# Mutational analysis of a minibinder against the penicillinase repressor

The target is the penicillinase repressor from Bacillota.

Target sequence: MKYKKLTQSQLHIMKILWNEKKPMIASDFVQLDSSLNLNSVQSALRSLLKKNYIEVSDIVYSGKVLTRSYIPVVSSEDYASENINGVVKDLLSSNILFQYVESENDIEVIERLQKKLEERKKALERKS

Starting minibinder sequence: SFEEAKRSAQRVLSRPDATEGELVIQFFDLLPYMDENLSKKQFVELFFLFQDIQEAMERVAAQ

A model of the two together, with the target as the first chain:
């Protein structure tokens, strides 16, 4: 992977940055999502900065205090492009399919899955 | 269509009682769109749908 893996909390912060499309200070995240607290947001921002997912855009006032504003360096498109094949491969792992197939007693569900696999096979044959 | 497949997957994902079978079906309904000319927005949506399905399946398997 070109980029270091994100925790769920770090990815949540990135999703806010990608959606807002403007420089943000730590308190902006808390105002947008009341489940977040300032210390957790600042910790996530420090980690994202260290991982090169974000950079400091400017130093601005929040009241009387100077604080950093942040922008994303890694786009949501780049993150998705880098990670989608891994997620799909994990979902197609034999554990998920084999475990489910062995436990499924409804033949109509099994027949639906068989049809979906055949459609994927045909799609792969057209690409080659 | 992708928009219909997205809405169907989102409906299943919003239910905490969604079964592994329901999640597997939604995954296979979305999979063909990897070969489609999606917009950048739709591609990002497809990725996060796959990630959400993976997380949901892990939760169900842990029960």
């Amino acid at each position: 992977m070109k980029y270091k893996k994100l925790t769920q909390s770090q990815l949540h912060i990135m999703k806010i940055l990608w959606n807002e499309k403007k420089p943000m200070i730590a308190s902006d995240f808390v105002q947008l999502d009341s489940s977040l607290n300032l210390n957790s947001v600042q910790s996530a921002l420090r980690s994202l900065l260290k991982k090169n997912y974000i950079e400091v855009s400017d130093i601005v006032y929040s009241g009387k205090v100077l604080t950093r504003s942040y922008i994303p360096v890694v786009s949501s498109e780049d993150y998705a492009s880098e990670n989608i094949n891994g997620v799909v491969k994990d979902l197609l792992s034999s554990n998920i399919l084999f475990q489910y197939v062995e436990s499924e007693n409804d033949i109509e569900v099994i027949e639906r899955l068989q049809k979906k696999l055949e459609e994927r096979k045909k799609a792969l044959e057209r690409k080659s | 269509s992708f928009e219909e497949a997205k809405r169907s997957a989102q409906r299943v994902l919003s239910r905490p009682d969604a079964t592994e079978g329901e999640l597997v079906i939604q995954f296979f309904d979305l999979l063909p769109y990897m070969d489609e000319n999606l917009s950048k927005k739709q591609f990002v949506e497809l990725f996060f749908l796959f990630q959400d399905i993976q997380e949901a399946m892990e939760r169900v398997a842990a029960q």

All structures and binding effects described here are predicted by computation, and none has been measured.

## 1. F27Q

Under F27Q, the interface is predicted to become far weaker than in the starting design, which remains the template. In binder helix 2, F27 rests against target V88, L91 and L92. The variant cannot be placed reliably on the target, so its contacts are unknown, but a polar amide probably suits this hydrophobic patch poorly.

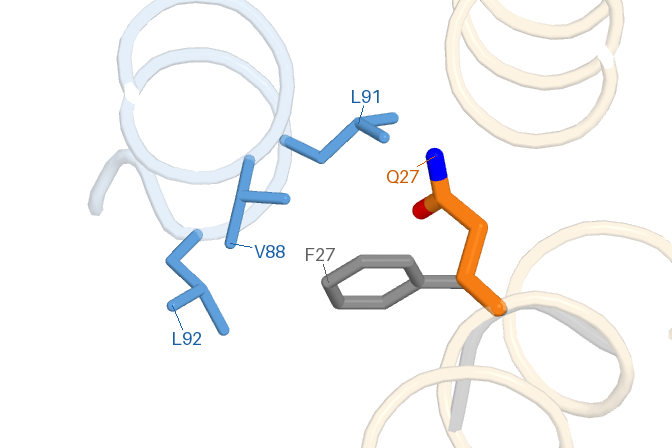
F27Q laid onto the template's pose, with the old side chain in gray, the new one in orange and target V88, L91 and L92 in blue. The close-ups each come from a single predicted structure, whose polar contacts are dashed; the text counts only contacts that most of the models share.

## 2. F27T

In the F27T variant, the binder's modelled hold on the target is essentially unchanged, and the template keeps F27. Threonine retains target L91 but gives up V88 and L92, while binder Q51 gains target L11. The aromatic ring thus appears dispensable, perhaps because threonine, unlike glutamine, is compact and offers the patch a methyl group.

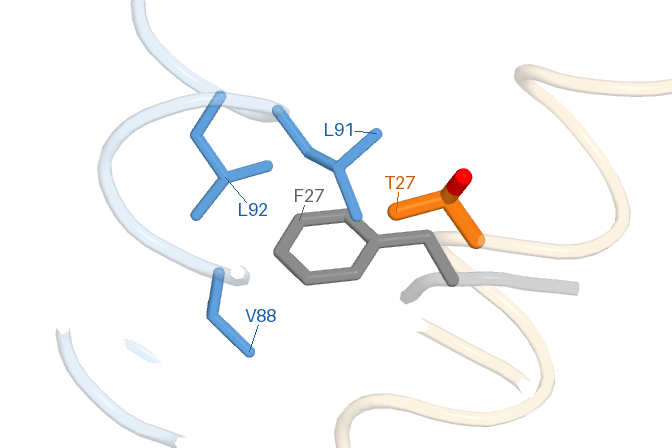
F27T beside target V88, L91 and L92.

## 3. E20M

The predicted affinity of the E20M variant comes out ahead of the template's. In binder helix 2, E20 touches target Y100, and methionine keeps that contact while also reaching I96. A flexible, nonpolar side chain plausibly matches these aromatic and aliphatic neighbors better than a carboxylate does. E20M is carried forward.

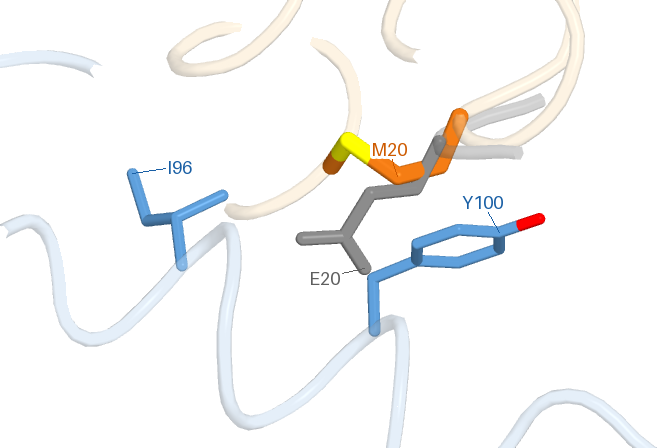
E20M with target I96 and Y100.

## 4. F43I

With F43I, the interface is expected to become stronger. In binder helix 3, F43 lies across target A80, S81 and I84, whereas isoleucine meets only A80. Elsewhere, binder M34, F47 and F50 gain target N85, L11 and L91, respectively, and binder F28 loses target L97. The smaller side chain may let the surrounding surface settle closer. F43I joins E20M in the template.

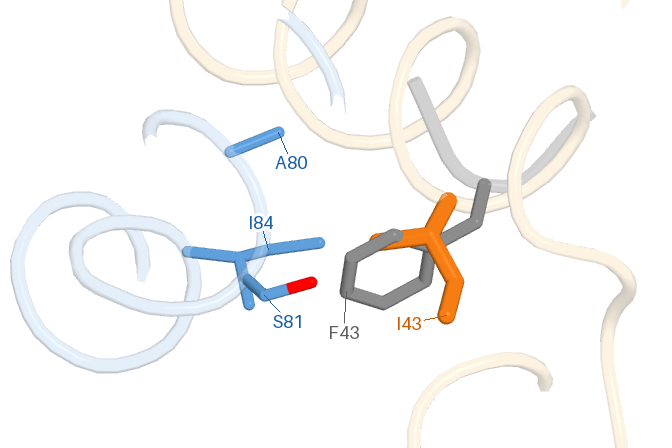
F43I with target A80, S81 and I84.

## 5. F27W

In the F27W variant, the computed hold on the target is weaker, and the mutation is dropped. Tryptophan contacts target V88, L91 and L92, just as phenylalanine does. Although binder I25 gains target K116, binder F28, F50 and M57 lose target L92, L91 and I96, respectively. The larger ring seems to fit at the expense of neighboring hydrophobic contacts.

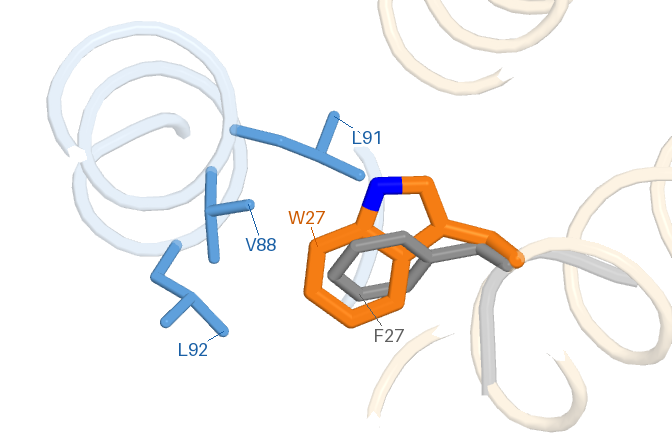
F27W beside target V88, L91 and L92.

## 6. F50W

Set against the template, the F50W variant falls far behind in predicted affinity and is not kept. F50, in binder helix 3, nestles among target I84, V87, V88 and L91. Tryptophan keeps only I84 and V88, while binder M34 parts from target N85 and binder M57 from target I96. The indole is probably too bulky to sit as the phenyl ring does.

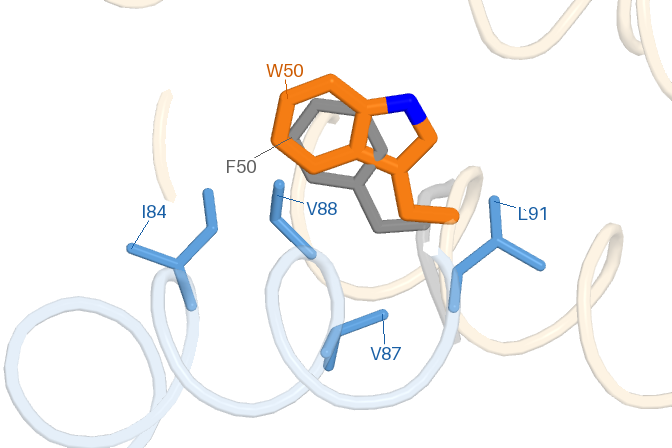
F50W with target I84, V87, V88 and L91.

## 7. Q54R

Under Q54R, the modelled interface becomes neither stronger nor weaker, so the template stands. Q54, in binder helix 3, leans on target L91. Arginine adds contact with target V87 and a salt bridge to D90, but also approaches the positive charge of target K5. That repulsion may offset the new attraction.

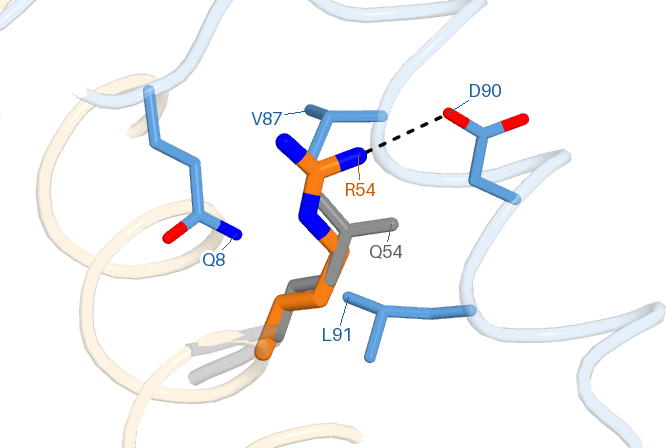
Q54R with target Q8, V87, D90 and L91.

## 8. Q54M

In the Q54M variant, the predicted hold on the target is about the same, and Q54 stays. Methionine preserves the contact with target L91 and adds V87, while binder V44 picks up target A80. Since arginine also reaches V87 without benefit, extra contact from this position appears to be worth little.

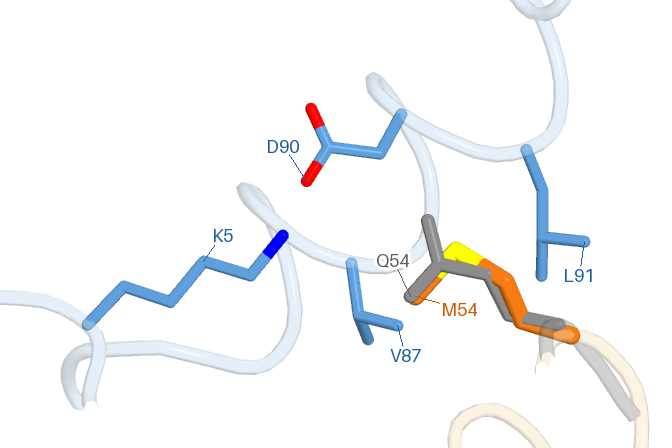
Q54M with target K5, V87, D90 and L91.

## 9. F28W

The computed affinity of the F28W variant comes out far behind that of the template, which keeps F28. This helix 2 residue lies against target L92, K116 and L117. Tryptophan retains K116 and L117 but loses L92, and the adjacent binder F27 loses target V88. The size of the penalty suggests a closely fitted site with little room for a larger ring.

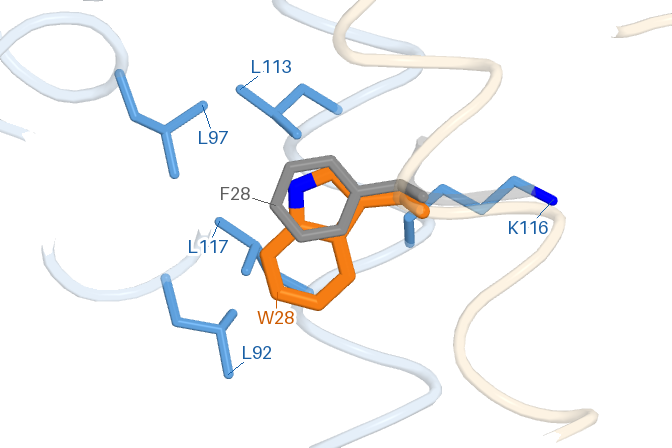
F28W among target L92, L97, L113, K116 and L117.

## 10. V44D

V44D is predicted to leave the interface about as strong as before and is not adopted. In binder helix 3, both valine and aspartate touch target S76 and E77, and aspartate adds a hydrogen bond to S76. Binder F28 regains target L97, while binder F27 and I43 lose target V88 and A80, respectively. These gains and losses may cancel.

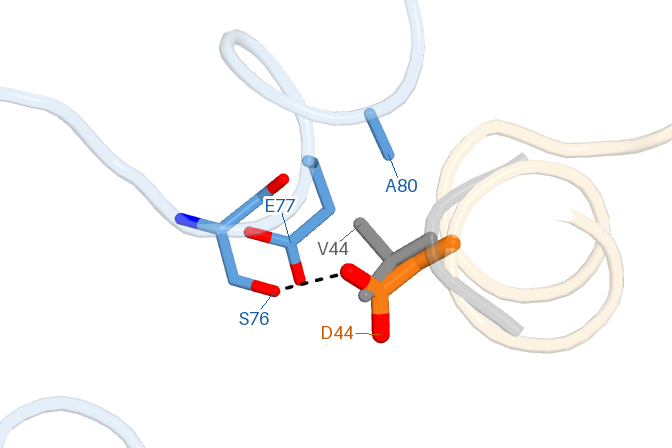
V44D near target S76, E77 and A80.

## 11. F48Q

In the F48Q variant, the binder's expected hold is weaker, so the template is unchanged. F48, in binder helix 3, covers target L11, K15 and W18, whereas glutamine finds no lasting partner. Binder F47 and Q51 also lose target L11, and binder E55 loses target Q8. A new hydrogen bond from Q51 to target K15 apparently cannot replace the lost nonpolar packing.

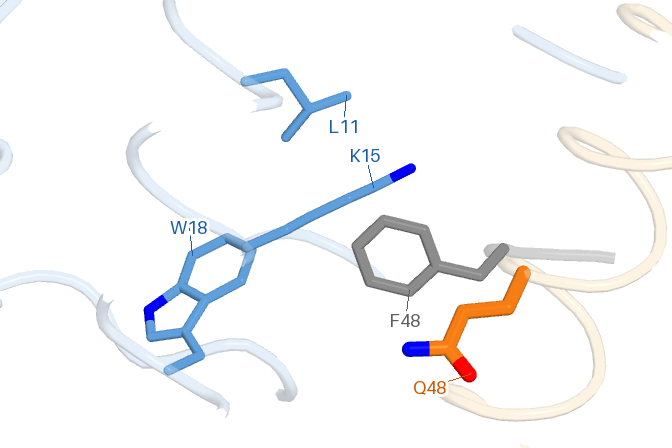
F48Q with target L11, K15 and W18.

## 12. E58M

In predicted affinity, the E58M variant comes out even with the template, which retains E58. This helix 3 glutamate touches target I96 and forms a hydrogen bond with Q8. Methionine keeps only I96, and binder E55 also slips away from target Q8. These links to Q8 therefore seem to contribute little.

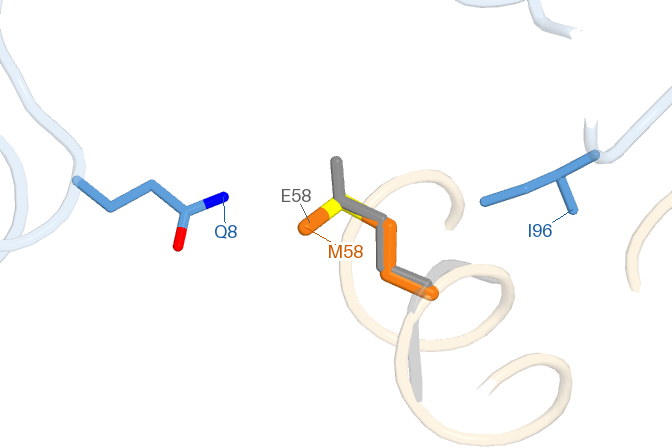
E58M with target Q8 and I96.

## 13. D29L

Under D29L, the computed interface becomes weaker, and the mutation is set aside. D29, in binder helix 2, forms salt bridges with target R112 and K116, which leucine merely grazes. The likely cost is the loss of a negative charge facing this basic stretch of the target.

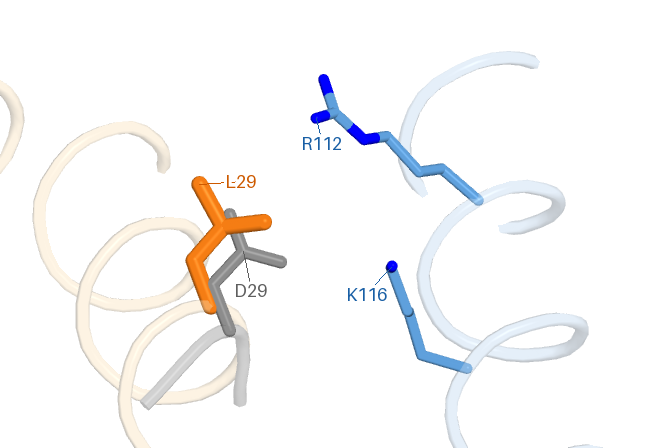
D29L beside target R112 and K116.

## 14. G21R

In the G21R variant, the modelled hold on the target is stronger. G21, in binder helix 2, has no side chain and hardly reaches target Y100. Arginine lies against Y100 and forms a salt bridge with E104 in a target loop, which probably explains the gain.

Nearby, binder I25, F28 and P32 gain target V109, L97 and K116, respectively. Binder F27 loses target V88, binder F28 loses target L92, and binder D29 gives up its bridge to target K116. G21R enters the template alongside E20M and F43I.

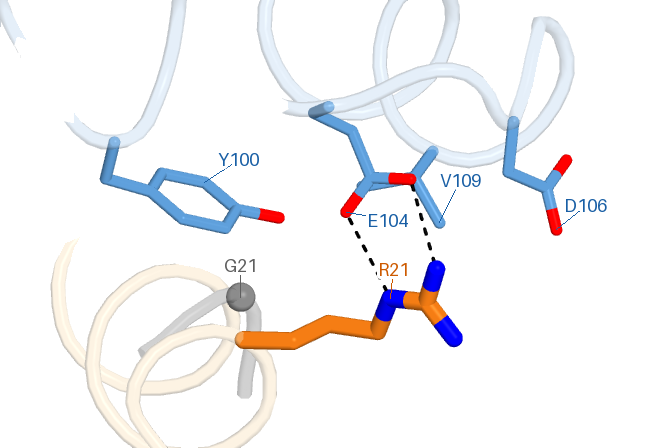
G21R with target Y100, E104, D106 and V109.

## 15. F50Q

The predicted affinity of the F50Q variant trails the template's by a wide margin, so F50 stays. Phenylalanine engages target I84, V87, V88 and L91, while glutamine loses I84 and only brushes the rest. Binder Q51 loses target V87, although binder F27 recovers target V88. Together with F50W, this suggests that the site needs both hydrophobic character and a suitable size.

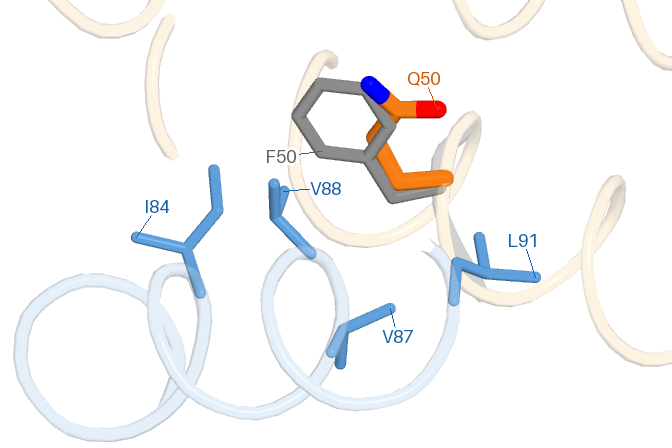
F50Q with target I84, V87, V88 and L91.

## 16. A61Q

With A61Q, the interface is expected to be neither stronger nor weaker, and the template stands. Near the end of binder helix 3, A61 touches target I96. Glutamine keeps that contact and adds a hydrogen bond to target Q99, which may do little more than replace bonds to water.

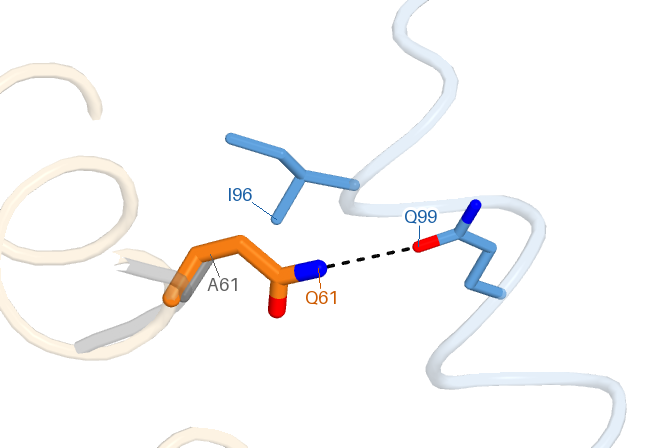
A61Q beside target I96 and Q99.

## 17. A61V

In the A61V variant, the predicted hold is effectively unchanged, and the mutation is not retained. Valine meets target I96, as alanine does, while binder M57 loses target L97. As with glutamine, added size here seems to be tolerated without benefit.

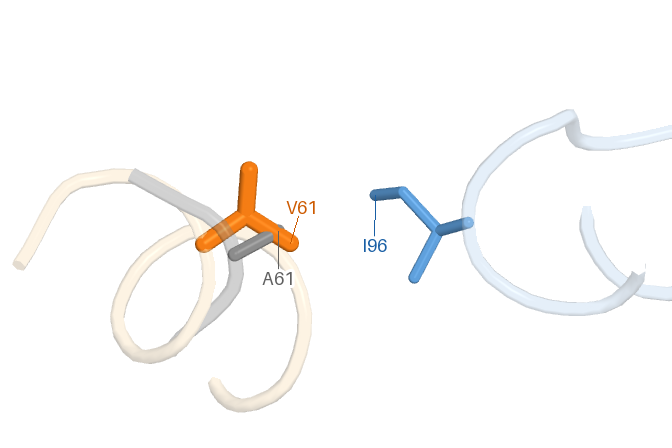
A61V beside target I96.

## Final design and interface preferences

The best design overall combines E20M, G21R and F43I. It is predicted to bind far better than the starting design, and its interface is modelled with confidence.

Final sequence: SFEEAKRSAQRVLSRPDATMRELVIQFFDLLPYMDENLSKKQIVELFFLFQDIQEAMERVAAQ

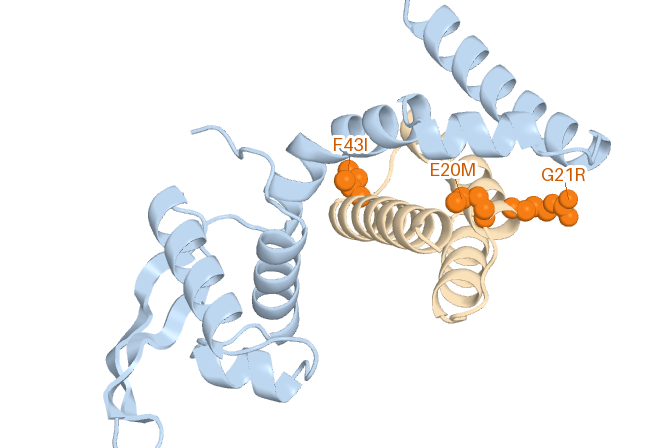
The final complex, with the target in pale blue, the binder in pale orange and the side chains changed by E20M, G21R and F43I as orange spheres.

The predictions favor a binder that lays closely fitted hydrophobic side chains from helices 2 and 3 along the target's helices. Phenylalanine is preferred at binder position 50, against target I84, V87, V88 and L91, and at position 28, against target L97, L113, K116 and L117. Mutations at either carry large predicted penalties. Binder F48 supports them by covering target L11, K15 and W18. Binder position 27, facing target L91, accepts phenylalanine or threonine.

Around this core, the predictions favor methionine at binder position 20 against target I96 and Y100, and isoleucine over phenylalanine at position 43 against target A80. They also favor complementary charges in helix 2, with binder R21 paired to target E104 and binder D29 to target R112. Binder positions 44, 54, 58 and 61 are largely indifferent to the mutations tried, even those that add a hydrogen bond or salt bridge.

By these predictions, the changes to avoid are tryptophan at binder positions 27, 28 and 50, glutamine at 27, 48 and 50, and exchanging the charge at 29 for leucine.